# Mutating a minibinder against an aromatic-ring-hydroxylating dioxygenase beta subunit

The target was the beta subunit of an aromatic-ring-hydroxylating dioxygenase from Actinomycetes.

Target sequence: MTEVERNGAAETDIPDRERESVPREEVLRLLHRACTTLDERRYRHWIDLFAQNGRYIAISLENFENGWPLAVIDDNRSSMLDRAEMIEKYWSIEPSRTRRMVSNVEIDVAEPNLLKVRSAFVVYVTNSVGQVEIQATGTYYDEICHTDRWRFLRRTAVHDNDLLTHPVTYPL

Starting binder, 80 residues: MEFFEKLIEKIKNENRKETAKKYAKALKEFKDNPRIARQILRNLREELMIGLVAKGILTPEEVEEMFDELVKKEFGIEIS

The site on the target included a polar stretch from D74 to S79, a helical face bearing D82, R83 and M86, and loops carrying the nonpolar W68, L70 and P167. All structures and binding changes here were computed from a model's assessment of each variant's interface, not measured.

## 1. I40F

The modelled interaction became much weaker with I40F. Both side chains rested against target L70 from the binder's third helix, but nearby binder I36 lost its contact with target W68. The larger ring may have crowded this patch.

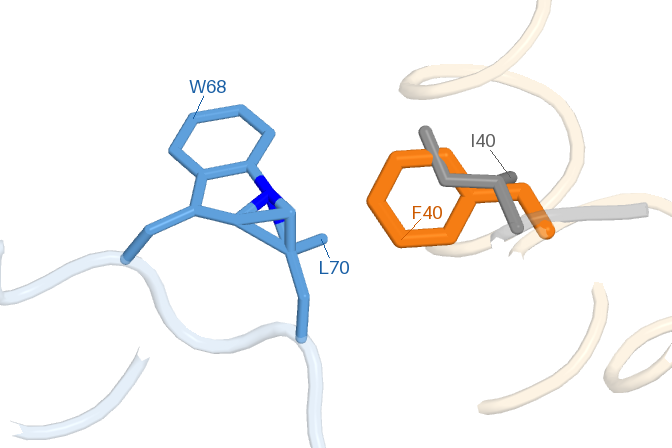
I40F beside target W68 and L70, with the old side chain gray, the new one orange and target residues blue. Here and below, any dashes link polar atoms that lie close in one sampled model; the text goes by what most predictions agree on, which may be fewer bonds.

## 2. N15T

N15T, in the binder's second helix, was predicted to be harmful. Asparagine had hydrogen-bonded to target R55, S79 and the D74 backbone, whereas threonine engaged only target N76. Its shorter, branched side chain probably could not span this polar patch.

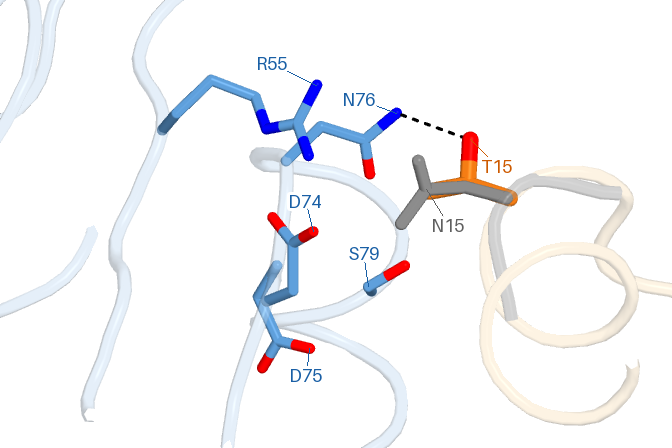
N15T with target R55, D74, D75, N76 and S79.

## 3. Y23L, F30S, E46D

Together, Y23L, F30S and E46D weakened the modelled interaction. Leucine lacked the tyrosine's hydrogen bond to the target A71 backbone, serine gave up the contact with target W68, and aspartate lay against target V168 instead of bonding to T169. Any of these losses could have contributed.

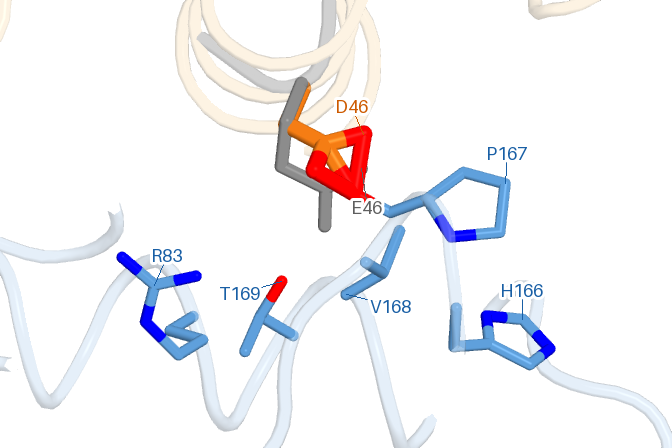
E46D with target R83 and H166 through T169.

## 4. I40V, M49Y, I50L

The third-helix combination I40V, M49Y and I50L was predicted to be harmful. Valine still met target L70, tyrosine kept target M86 and added P167, and leucine traded target D82 for V168. Farther away, binder N13 and N15 lost hydrogen bonds to target S79 and D74, respectively, suggesting that the repacked helix disturbed the polar patch.

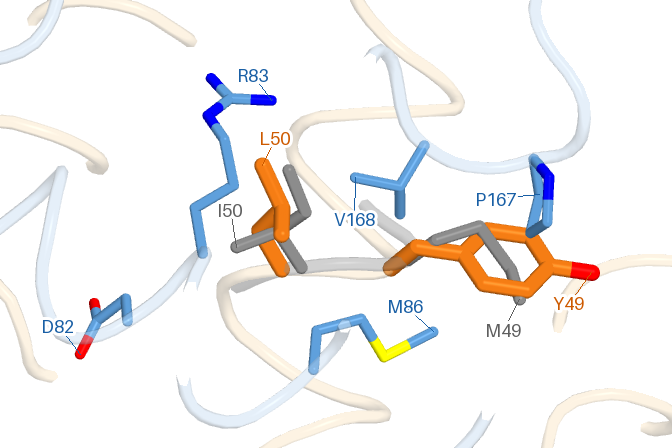
I50L and M49Y with target D82, R83, M86, P167 and V168.

## 5. N15T, R42Y, N43D

Combining N15T, R42Y and N43D made the modelled interaction far weaker. In the parent sequence, binder R42 bonded to the target T165 backbone and binder N43 touched target V72. The new design could not be placed reliably, so its contacts offered no explanation, although N15T had already been unfavorable alone.

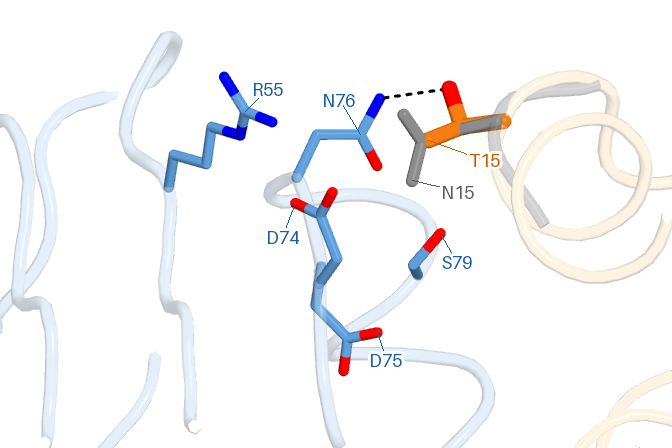
N15T near target R55, D74, N76 and S79.

## 6. N13A, N15P, Y23F

N13A, N15P and Y23F were predicted to be very harmful together, and the binder's position became uncertain. The mutations removed the groups that had hydrogen-bonded to target S78, S79 and D82 (from binder N13), R55, D74 and S79 (from N15), and A71 (from Y23). Losing that network was a plausible cause.

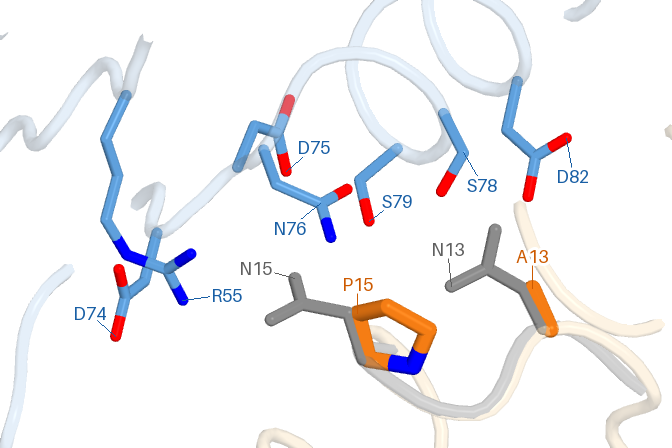
N15P and N13A, overlaid on the parent's pose, near target R55, D74, S78, S79 and D82.

## 7. Y23I

Y23I was predicted to be harmless but no better, so it was not kept. Isoleucine made no lasting target contact from the second helix, which suggested that the tyrosine's hydrogen bond to the target A71 backbone was dispensable.

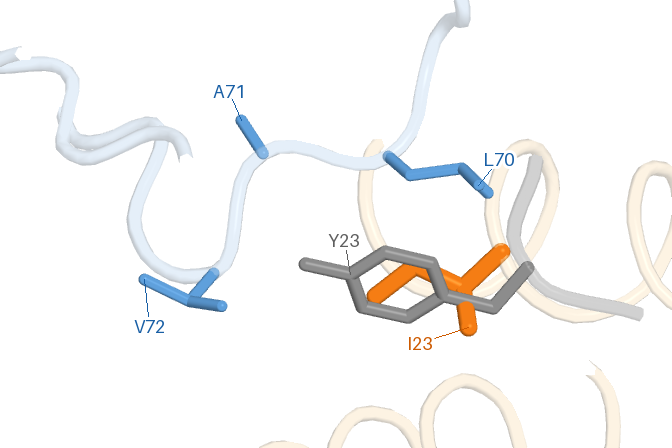
Y23I with target L70, A71 and V72.

## 8. N15L, I40V, K55H

A much weaker modelled interaction followed N15L, I40V and K55H. No reliable arrangement of the complex emerged. On chemical grounds, leucine could not replace the side-chain hydrogen bonds of binder N15, valine offered target L70 less surface, and a mostly neutral histidine was unlikely to retain the lysine's salt bridges to target D82 and E85.

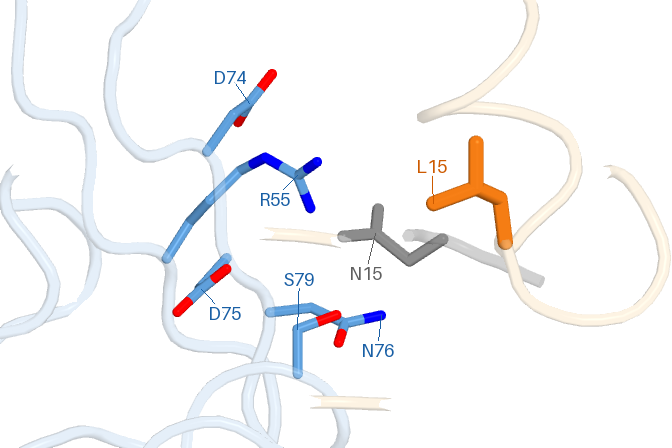
N15L, overlaid on the parent's pose, near target R55, D74, N76 and S79.

## 9. E46I

The modelled interaction became stronger with E46I, and this design became the parent sequence. Glutamate had hydrogen-bonded to target T169 from the third helix, while isoleucine nestled against both P167 and T169. Along the same helix, binder I50 gained contact with target W91, and binder V53 with target M86. Removing a charge from this largely nonpolar surface apparently outweighed the salt bridges lost between binder R16 and target D82 and between binder R35 and target E62.

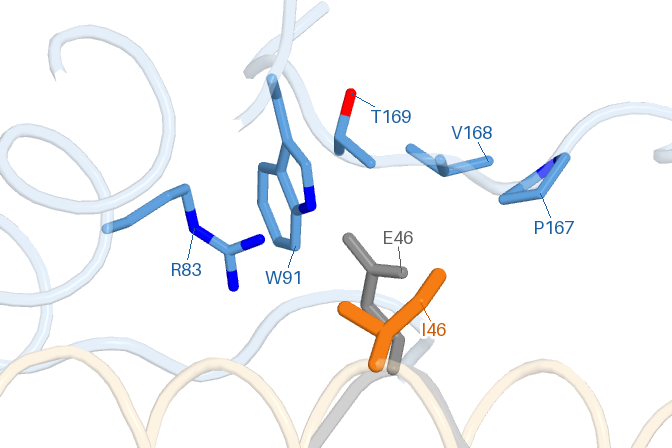
E46I with target R83, W91, P167, V168 and T169.

## 10. I36K, Q39E, A54V

I36K, Q39E and A54V, all in the third helix, were predicted to be helpful together and joined E46I in the parent sequence. Binder I36 had by then lost steady contact, but lysine formed a salt bridge with target E62, bonded to N63 and lay against W68. Glutamate also bonded to target N63, where glutamine had only grazed target L164. Valine kept the alanine's contacts with target D82, E85 and M86.

Salt bridges also appeared from binder R35 to target E62 and from binder E47 to target R83. Better charge pairing may explain the gain, but no mutation was tested alone.

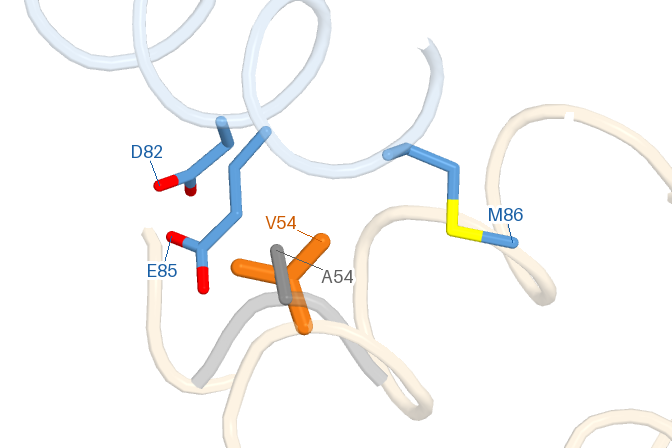
A54V with target D82, E85 and M86.

## 11. T19L

T19L left the modelled interaction essentially unchanged and was not adopted. In the second helix, leucine leaned on target D74, which threonine had only brushed. Extra nonpolar contact with a charged residue presumably offered little.

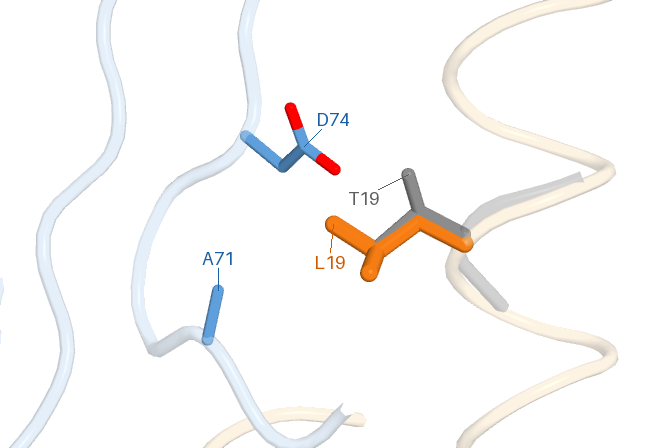
T19L with target A71 and D74.

## 12. N13Y

The loop mutation N13Y was predicted to be very harmful. Hydrogen bonds to target S78, S79 and D82 gave way to simple packing against D82, and binder N15 lost its bonds to target R55 and D74. The bulky ring seemed to disrupt the surrounding network too.

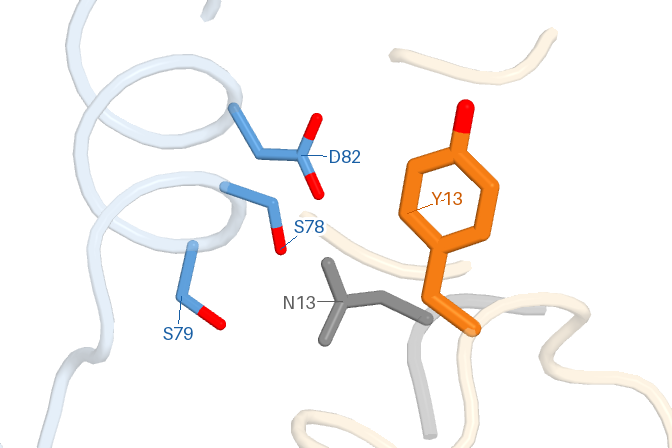
N13Y with target S78, S79 and D82.

## 13. R42W

With R42W, the modelled interaction held steady, and the parent sequence was retained. Arginine had bonded to the target L164 backbone from the third helix, while tryptophan found no consistent partner. That bond probably mattered little, or renewed contact between binder I46 and target T169 offset it.

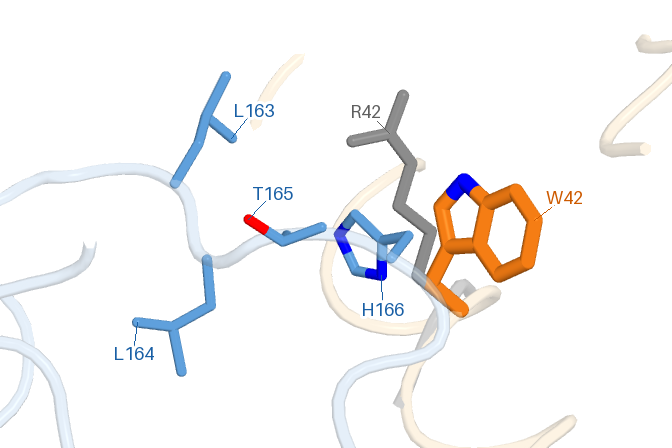
R42W with target L163 through H166.

## 14. N15Y, Y23M, M49W

N15Y, Y23M and M49W were predicted to be harmless as a set, without a gain to carry forward. Unlike threonine earlier, tyrosine at binder position 15 still hydrogen-bonded to target R55 and D74, which may explain the tolerance. Methionine only skimmed target A71, and tryptophan reached target Y90 as well as M86, so gains and losses could also have cancelled.

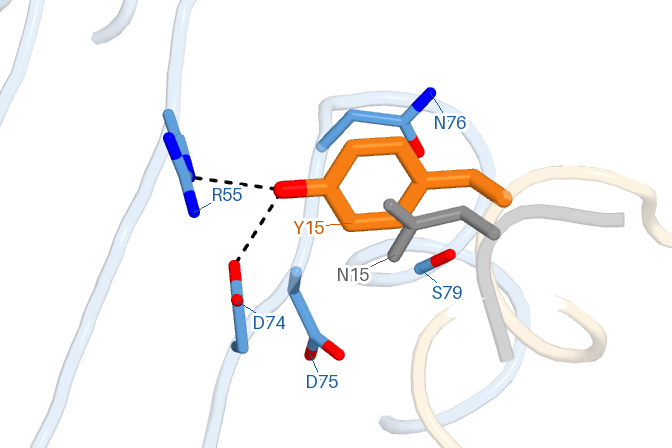
N15Y with target R55, D74, D75, N76 and S79.

## 15. I46V

I46V made little difference to the modelled interaction, so isoleucine stayed. Firm contact with target P167 became glancing contact with R83, W91, P167 and V168. The earlier benefit at this position may therefore have owed more to replacing the acid with a nonpolar group than to an exact fit.

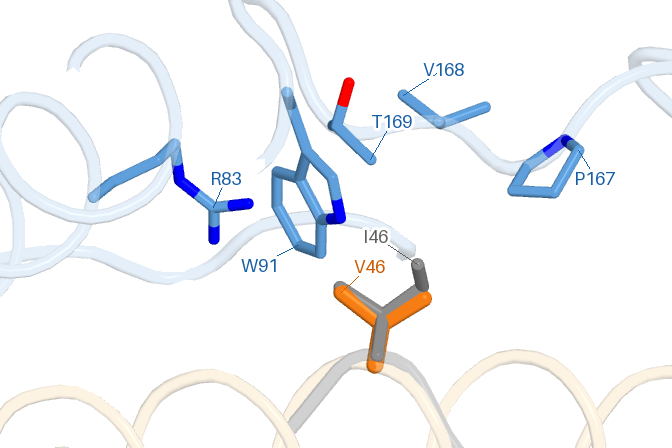
I46V with target R83, W91, P167, V168 and T169.

## 16. R16L, R42Y, V53T

The modelled interaction weakened sharply with R16L, R42Y and V53T. Leucine lost the arginine's salt bridge to target D75 and its bond to the S79 backbone, and binder N13 lost its hydrogen bonds as well. Tyrosine exchanged the bond to target L164 for contact with P167, while threonine still met target M86 and Y90. The damage pointed toward R16L, though that mutation was never isolated.

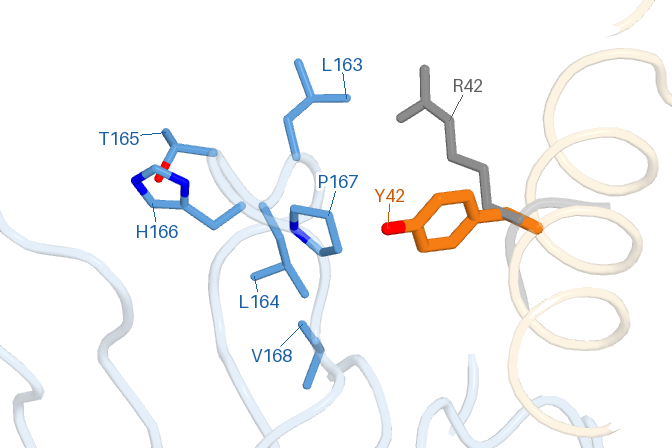
R42Y with target L163 through V168.

## 17. E47Q

E47Q was predicted to be harmless, brought no advantage and was not kept. Glutamine lost the salt bridge from the third helix to target R83 and only lightly touched target V72. Either that bridge contributed little or a new one between binder K22 and target D74 compensated.

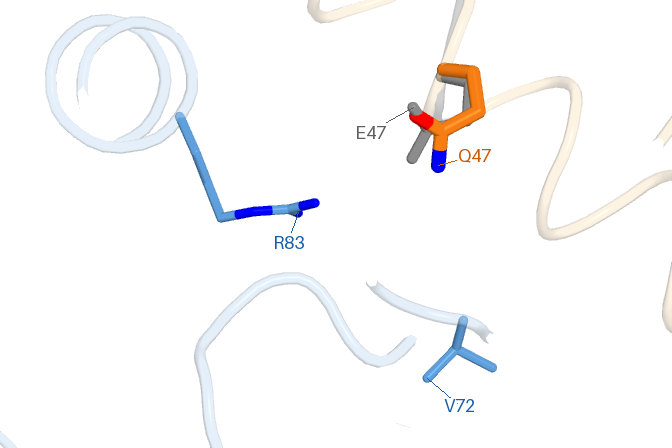
E47Q with target V72 and R83.

## The best design and what the predictions favor

The best was design 10, carrying I36K, Q39E, E46I and A54V. Its interface was confidently predicted, and its modelled interaction was much stronger than that of the starting binder.

Final sequence: MEFFEKLIEKIKNENRKETAKKYAKALKEFKDNPRKAREILRNLRIELMIGLVVKGILTPEEVEEMFDELVKKEFGIEIS

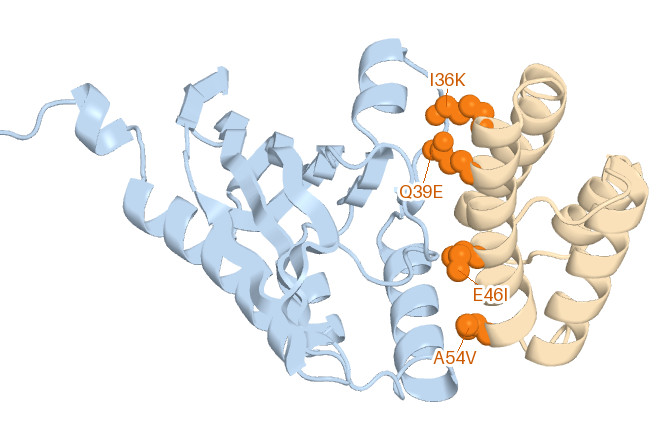
The final complex, with the target pale blue, the binder pale orange and side chains that differ from the start as orange spheres.

The predictions favored a polar anchor at binder positions 13, 15 and 16, facing target R55 and the stretch from D74 to D82. This meant a compact hydrogen-bonding residue at 13, a side chain able to bond to target R55 and D74 at 15, and probably arginine at 16. They also favored isoleucine or valine at binder position 46 near target P167, in a design whose nonpolar positions 49, 50, 53 and 54 covered target M86. Binder K36 and E39, facing target E62 and N63, were favored as a set with V54.

Binder positions 19, 23, 42 and 47 each tolerated a substitution without predicted benefit. The predictions argued against an acid at 46, a bulky ring at 13 or 40, and mutations that stripped hydrogen bonds from the polar anchor.